Side-chain changes in a minibinder designed against a DinB family protein

The target is a DinB family protein from Mucilaginibacter yixingensis.

Target sequence: MKTSLLEEDLGEVIPIFIPMNKLIDTLIKTRQKLIAGIDDLNAEQLNHIPQGFKNNIIWNLAHLVSAQQGLCYLRANAPMRVTAQMREEYAPGTKPERFIGDEEITEIKELLISTLHQLQADLDSNYFAGYTSWVNRHDIELNNVNDVLCYLPFHEGLHADRIAVYKKLITEI

Starting binder sequence: SFFDLLDIDEAELPAEFRERYRRALADDGGDPMAYALRIGLRAAGYSPAEQRYYVRQLRRMRRR

Modelled complex:
């Protein structure tokens, strides 16, 4: 039985309990590195869909925001902290259908950070008590928001790797 | 397949890039979830022991 990775699980998951605050801080720092790693790219490069792929760097950045909102908020029957457009345009299964300009790119970068700060605040307030169990496309059981916190590093790594691949294809290969 | 999980058309990838992916994946026993997890956890500052712990937890969370 998977129990909470909070105080009651200290003997087996000390880094998770200790890094619940550290986990969010670390996710923020990881997203900051991701943003910094694409800082030298212009809007045309961020919107470019490399040959053989179905999306672009800016979609992957926005998708991290959209997916975190779905994983944490929608599945908990809780109001999201982003607009419906932000969620729906970048949800799983979508693809880029328009050019994303500099103002929107800036907004996405801001949301990448602000939604993680808000996640911490909402965790502290038990905002996710209504979480509904489900199985995602990778056959991972997500029974509560703490399971989502264990899953987020995998999801972030998948998309961070994709962005690194895209940047390499745009600038070197 | 690994490339399908990543939404990559393997046939259109440059051969050297495709080979880099295959080698990196082999370091994680051919498991794309372990590969992606290690990248994310390493970037987040998790130790190798913590990385092994999270890989085990994620695997326990996988439906059979």
């Amino acid at each position: 039985m998977k129990t909470s990775l909070l105080e009651e699980d200290l003997g087996e998951v000390i880094p998770i309990f200790i890094p619940m605050n550290k986990l969010i801080d670390t996710l923020i720092k990881t997203r900051q590195k991701l943003i910094a790693g694409i800082d030298d790219l212009n809007a045309e490069q961020l919107n470019h869909i490399p040959q053989g792929f179905k999306n672009n760097i800016i979609w992957n950045l926005a998708h991290l925001v959209s997916a975190q909102q779905g994983l944490c908020y929608l599945r908990a029957n809780a109001p999201m902290r982003v607009t419906a457009q932000m969620r729906e345009e970048y949800a799983p299964g979508t693809k880029p259908e328009r050019f994303i300009g500099d103002e929107e790119i800036t907004e996405i970068k801001e949301l990448l950070i602000s939604t993680l700060h808000q996640l911490q605040a909402d965790l502290d307030s038990n905002y996710f008590a209504g979480y509904t169990s489900w199985v995602n496309r990778h056959d991972i059981e997500l029974n509560n928001v703490n399971d989502v916190l264990c899953y987020l590093p995998f999801h972030e790594g998948l998309h961070a790797d994709r962005i690194a691949v895209y940047k390499k294809l745009i600038t070197e290969i | 397949s690994f490339f399908d999980l990543l939404d990559i058309d393997e046939a259109e990838l440059p051969a050297e890039f495709r080979e880099r992916y295959r080698r990196a994946l082999a370091d994680d026993g051919g498991d794309p979830m372990a590969y992606a997890l290690r990248i994310g956890l390493r970037a987040a500052g998790y130790s190798p022991a913590e990385q092994r712990y999270y890989v085990r937890q994620l695997r326990r969370m996988r439906r059979r």

All structures, and the direction of every shift in binding, are computed predictions that no experiment has checked.

The first mutant has glutamate in place of Met61 and is expected to reduce affinity. In the binder's fourth helix, the methionine lies against target Ile140 and Asp147, while its backbone hydrogen-bonds to that of target Glu141. The mutant cannot be placed reliably on the target, so its contacts are unknown, although a carboxylate would plausibly be unwelcome between a hydrophobic side chain and another acid. The starting design remains the baseline.

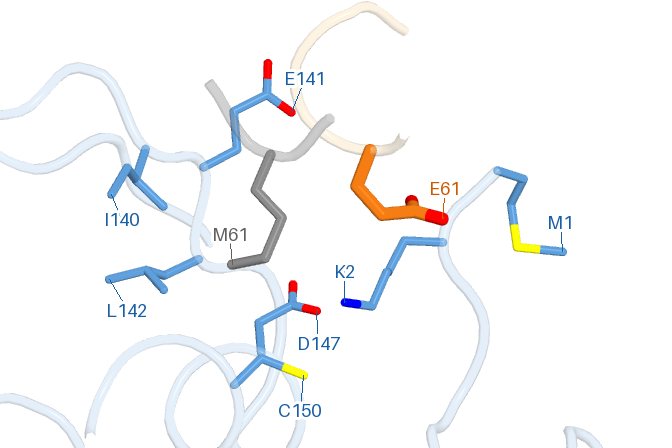
Glutamate in place of Met61, laid onto the earlier pose near target Ile140, Glu141 and Asp147, with the old side chain gray, the new one orange and target residues blue. In every panel, a dashed line is a polar contact in that particular model; the description keeps to bonds found in a majority of the models.

Tyrosine in place of Phe2, together with leucine in place of Phe17, is expected to enhance affinity. Phe2, in the first helix, has no lasting contact, whereas the tyrosine reaches target Asp161 and hydrogen-bonds to it, as its added hydroxyl allows. In the second helix, position 17 trades target Val165 for Lys168. This mutant alone cannot apportion the benefit, and both changes enter the baseline.

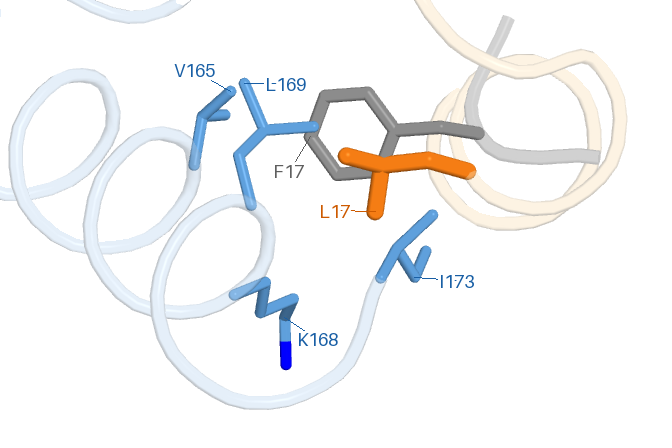
Leucine in place of Phe17, with target Val165, Lys168, Leu169 and Ile173.

With phenylalanine in place of Tyr54, affinity is expected to rise. Both rings occupy the same spot in the fourth helix, against target Ile18, Leu23 and Cys150. Since these partners are unchanged, the likely explanation is that a largely nonpolar patch accepts the ring more readily without its hydroxyl. Phe54 is carried forward.

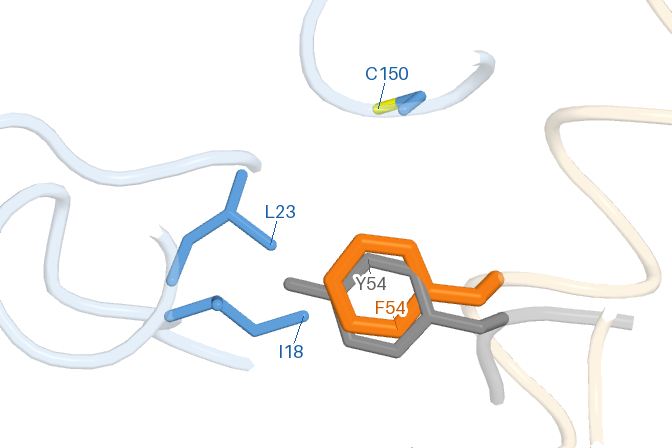
Phenylalanine in place of Tyr54, with target Ile18, Leu23 and Cys150.

Leucine in place of Tyr53 and tyrosine in place of Leu58 are together expected to reduce affinity sharply. Tyr53 covers target Glu7, Ile16 and Ile18, but the leucine only grazes target Ile14. Leu58 nestles among target Ile140, Tyr151 and Phe154, and the bulkier tyrosine loses Tyr151 as the binder shifts position. Either change in the fourth helix could be responsible, and neither is kept.

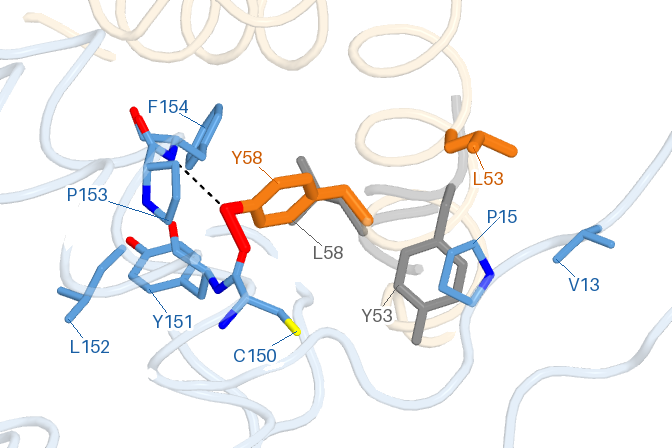
Leucine in place of Tyr53 and tyrosine in place of Leu58, with target Val13, Pro15, Tyr151 and Phe154.

A large drop in affinity is expected from methionine in place of Arg56 combined with threonine in place of Leu58. The arginine forms a salt bridge with target Glu7, which neutral methionine cannot replace; it merely brushes target Leu5. The short, polar threonine gives up the leucine's hold on target Tyr151 and Phe154 and scarcely reaches Ile140 and Cys150. Lost charge pairing and lost hydrophobic burial may both contribute. The baseline stands.

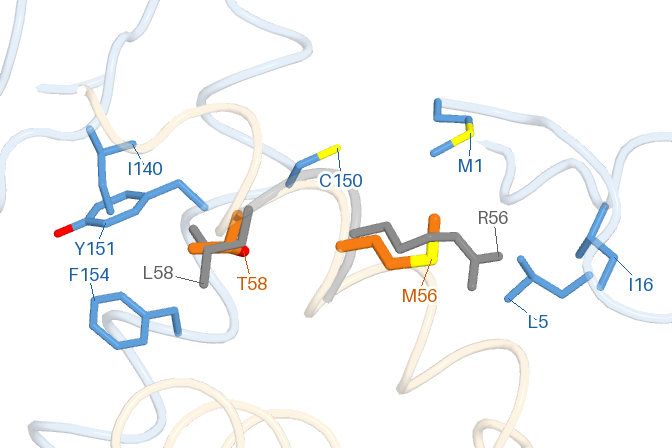
Methionine in place of Arg56 and threonine in place of Leu58, with target Leu5, Ile140, Cys150, Tyr151 and Phe154.

Glycine in place of Ala24 is expected to reduce affinity. Neither residue, in the binder's second helix, makes steady contact with the target, so direct contacts do not explain the result. Elsewhere, the backbone hydrogen bond from binder Gly40 to target Thr30 disappears, hinting at an indirect effect in this background. The baseline keeps its alanine.

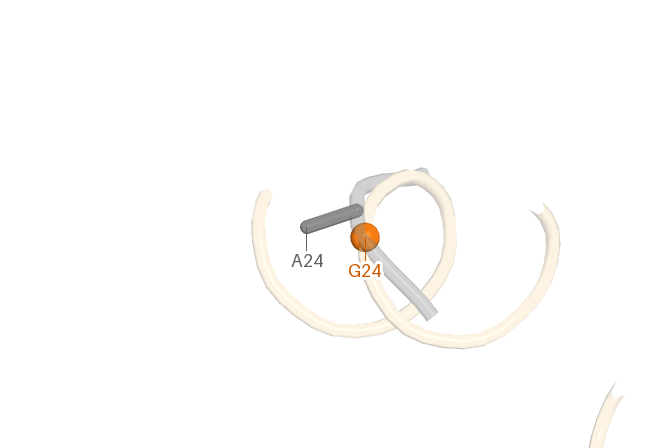
Glycine in place of Ala24, with no target residue near enough to be drawn.

Phenylalanine in place of Tyr2, which restores the original residue, is expected to lower affinity. Without the hydroxyl, the hydrogen bond to target Asp161 is gone and the ring finds no steady partner. Binder Leu5 and Leu6 also lose contacts along the same target helix. This mutant isolates position 2 and suggests that the hydroxyl helps to seat the binder's first helix. Tyr2 stays.

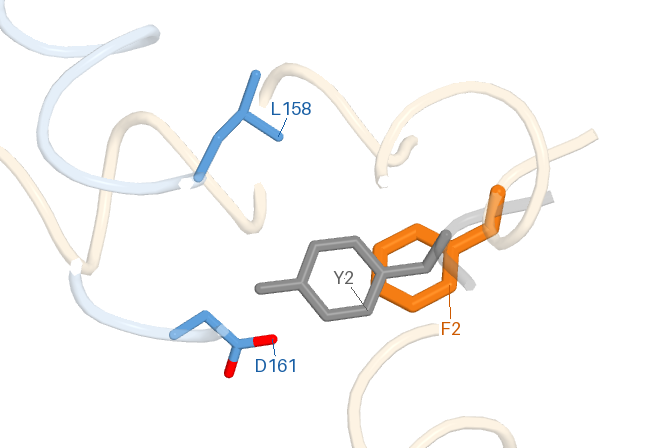
Phenylalanine in place of Tyr2, with target Leu158 and Asp161.

The mutant with alanine in place of Met33 and glutamate in place of Leu41 is expected to lose affinity. Both changes lie in the third helix. Met33 spans target Ile140 and Phe154, but alanine reaches only the latter, and the glutamate abandons the contact that Leu41 makes with target Pro153. The binder moves and loses the hydrogen bond from its Tyr2. Removal of nonpolar surface is a plausible shared cause, and the pair is discarded.

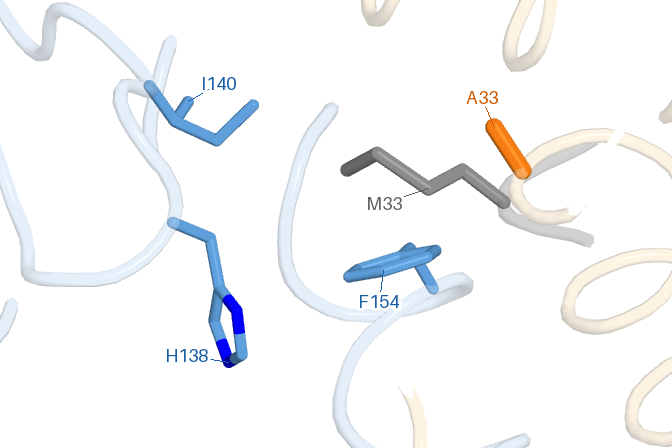
Alanine in place of Met33, with target His138, Ile140 and Phe154.

Valine in place of Leu6, paired with leucine in place of Ala44, is expected to reduce affinity. In the first helix, valine retains the leucine's contacts with target Leu158 and Arg162 but lets go of Asp161. In the third, Ala44 rests on target Thr26, whereas the leucine meets Thr30, Glu156, Gly157 and Ala160 in a shifted pose. The larger residue may displace the binder despite finding new neighbours, though its effect is not isolated. The baseline is unchanged.

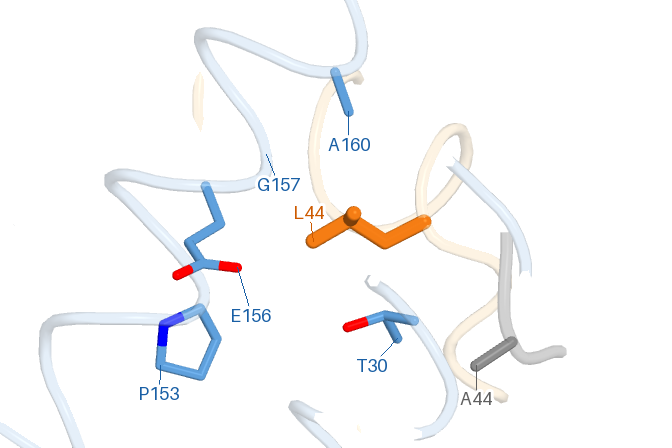
Leucine in place of Ala44, with the earlier binder laid onto the new pose beside target Thr30, Glu156, Gly157 and Ala160.

Aspartate in place of Tyr21 is expected to reduce affinity greatly. From the second helix, the tyrosine hydrogen-bonds to target Asp161 and lies against both it and Val165. Aspartate supplies neither interaction and brings a negative charge close to that target carboxylate. Repulsion probably compounds the loss of the ring, and a new salt bridge from binder Arg20 to target Asp161 does not make up for it. Tyr21 is retained.

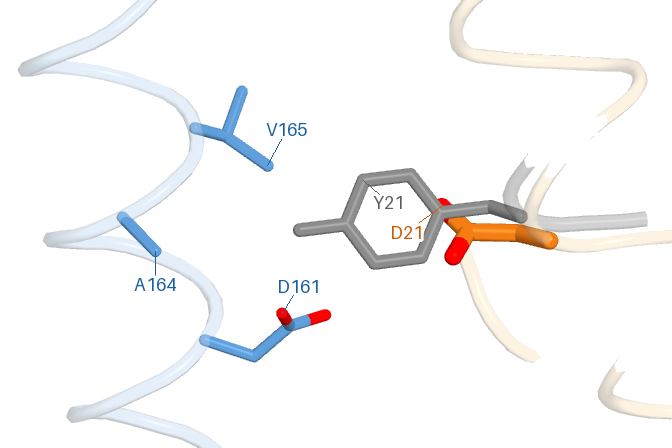
Aspartate in place of Tyr21, with target Asp161, Ala164 and Val165.

For phenylalanine in place of Met61, the expectation is a steep fall in affinity. The backbone hydrogen bond to target Glu141 and the contact with Asp147 survive, but the ring loses the methionine's contacts with Ile140 and Cys150. Taken with the glutamate mutant, this suggests that the site needs a flexible nonpolar chain, and that hydrophobicity alone is insufficient. Methionine remains in the baseline.

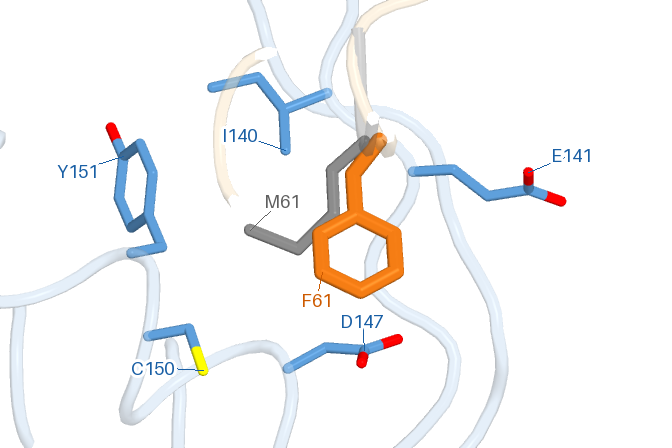
Phenylalanine in place of Met61, with target Ile140, Glu141, Asp147 and Cys150.

Alanine in place of Leu6 is expected to leave affinity about the same. It gives up the leucine's side-chain contacts with target Leu158, Asp161 and Arg162 but preserves the backbone hydrogen bond to Arg162. Binder Tyr2 now touches target Leu158, and binder Asp7 gains a backbone hydrogen bond to target Arg162, which may compensate. A large side chain thus appears dispensable here, although the baseline keeps Leu6.

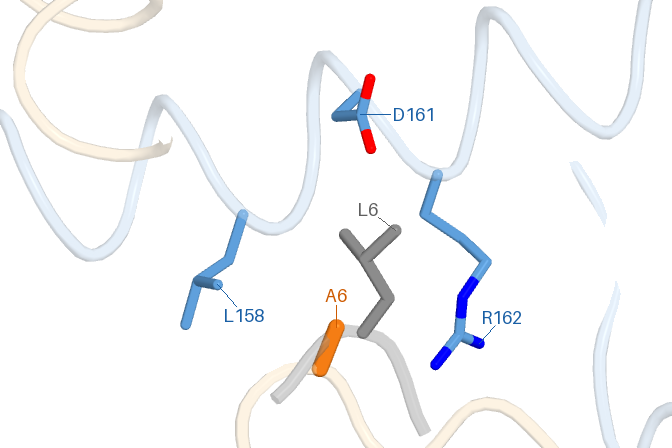
Alanine in place of Leu6, with target Leu158, Asp161 and Arg162.

Proline in place of Gly40 is expected to enhance affinity. The glycine, in the third helix, makes a backbone hydrogen bond to target Thr30. Proline instead sets its ring against target Thr30 and Pro153, while binder Leu41 loses its own contact with Pro153. Although proline often disrupts helices, here its compact ring seems to fill space that glycine leaves empty. The change joins the baseline.

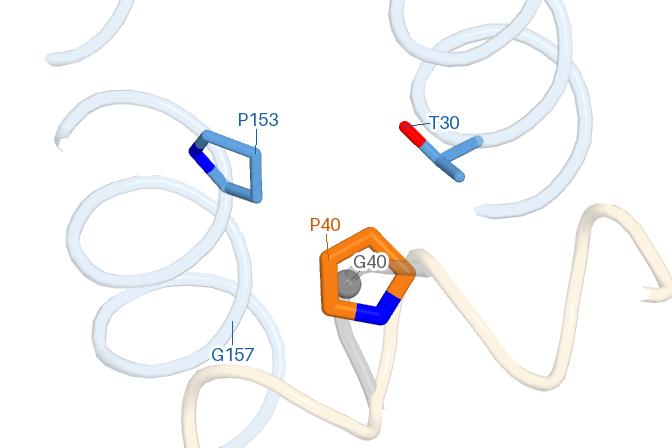
Proline in place of Gly40, with target Thr30, Pro153 and Gly157.

No appreciable difference in affinity is expected with phenylalanine in place of Arg64. The arginine, at the binder's C-terminus, touches target Glu141 and forms a salt bridge with Asp147, whereas the phenylalanine has no steady partner. That salt bridge seems to add little, perhaps because chain ends tend to be mobile and exposed to water. The change is not adopted.

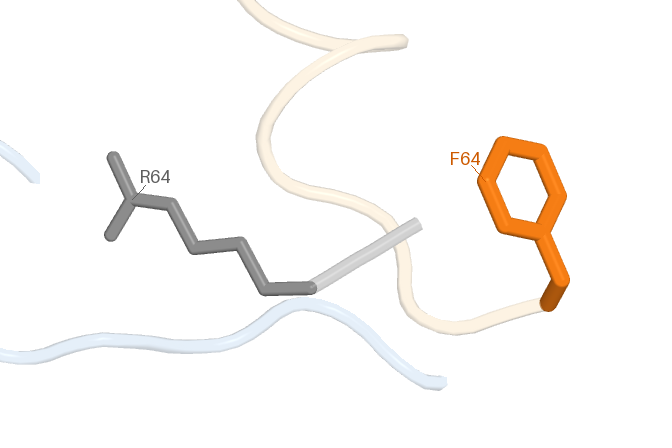
Phenylalanine in place of Arg64, with the earlier binder laid onto the new pose and no target residue close enough to show.

Glutamate in place of Leu6 and proline in place of Phe54 are jointly expected to reduce affinity severely. The binder shifts, and position 6 exchanges target Leu158, Asp161 and Arg162, backbone hydrogen bond included, for Arg137. Proline keeps the phenylalanine's contact with target Ile18 but loses Leu23. Since alanine is tolerated at position 6, loss of the leucine alone is an unlikely cause; an acid near target Asp161 or a distorted fourth helix is more plausible. Neither change is kept.

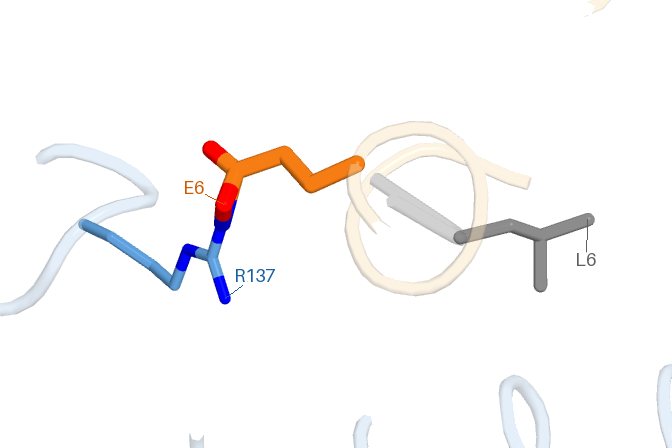
Glutamate in place of Leu6, with the earlier binder laid onto the new pose near target Arg137.

Glycine in place of Ala24, now accompanied by asparagine in place of Gly30, is expected to enhance affinity. Neither position, one in the second helix and one in the following loop, contacts the target steadily before or after. Elsewhere, binder Arg38 gains a salt bridge with target Asp161, and binder Tyr53 hydrogen-bonds to the backbone of target Ile16, suggesting a subtle adjustment of the fold. Gly24 alone was unfavourable, but in a baseline lacking Pro40, so the asparagine cannot be given sole credit. Both changes are carried forward.

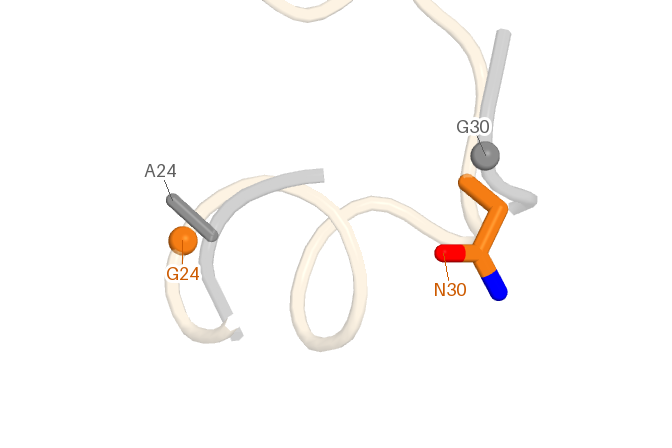
Glycine in place of Ala24 and asparagine in place of Gly30, with no target residue within drawing range.

A decline in affinity is expected with glutamine in place of Glu12. In the loop after the binder's first helix, the glutamate touches target Gly52 and Phe53, and the glutamine only Phe53. The salt bridge from binder Arg38 and the hydrogen bond from binder Tyr53 to target Ile16 also vanish. The local contacts do not show why the charge should matter. Glu12 stays.

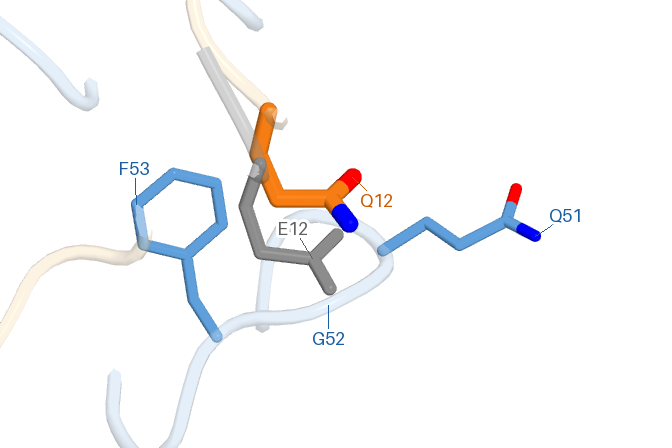
Glutamine in place of Glu12, with target Gln51, Gly52 and Phe53.

Asparagine in place of Ile8, together with glycine in place of Ala43, is expected to reduce affinity substantially. Ile8 extends from the first loop to target Phe53 and Val165, a nonpolar pair poorly matched to asparagine, which only skims target Arg162. In the third helix, glycine loses the alanine's contact with target Lys33. Binder Glu12 also leaves the target, and binder Leu6 loses its backbone hydrogen bond. The loop may have lost an anchor, though the two changes are not separated. Neither is adopted.

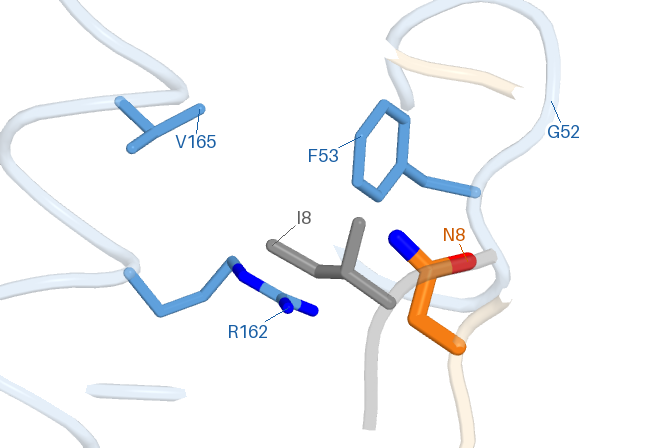
Asparagine in place of Ile8, with target Gly52, Phe53, Arg162 and Val165.

The best design overall therefore differs from the start by Tyr2, Leu17, Gly24, Asn30, Pro40 and Phe54. It is expected to have much higher affinity than the starting binder, and its interface is predicted with confidence.

Final binder sequence: SYFDLLDIDEAELPAELRERYRRGLADDGNDPMAYALRIPLRAAGYSPAEQRYFVRQLRRMRRR

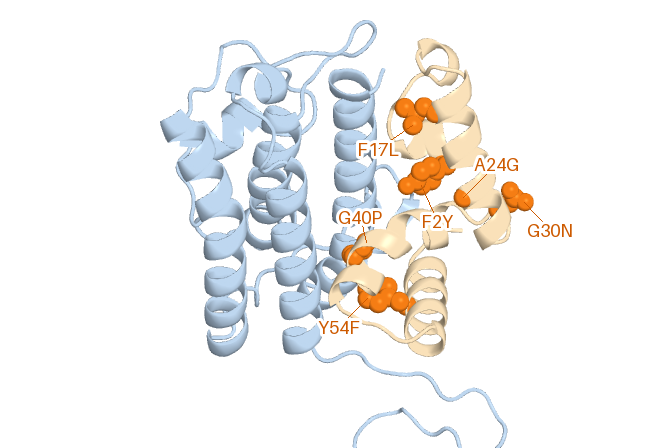
The final complex, with the target pale blue, the binder pale orange and the side chains that differ from the start as orange spheres.

The predictions favor a binder that offers hydrogen-bond donors to target Asp161 and closely fitting nonpolar side chains to the surrounding surface. Single changes support tyrosines at binder positions 2 and 21 for Asp161, proline at 40 against target Thr30 and Pro153, phenylalanine at 54 against target Ile18, Leu23 and Cys150, and flexible methionine at 61 beside target Ile140, where a backbone hydrogen bond also reaches Glu141. Glutamate is preferred to glutamine at 12. Paired changes suggest, less firmly, keeping Ile8 against target Phe53 and Val165, Leu58 among target Ile140, Tyr151 and Phe154, an aromatic ring at 53 and a small residue at 44. Position 6 tolerates alanine, and the terminal arginine appears replaceable. The predictions disfavor acids at 21 and 61, a rigid ring at 61, and polar groups in the nonpolar patches.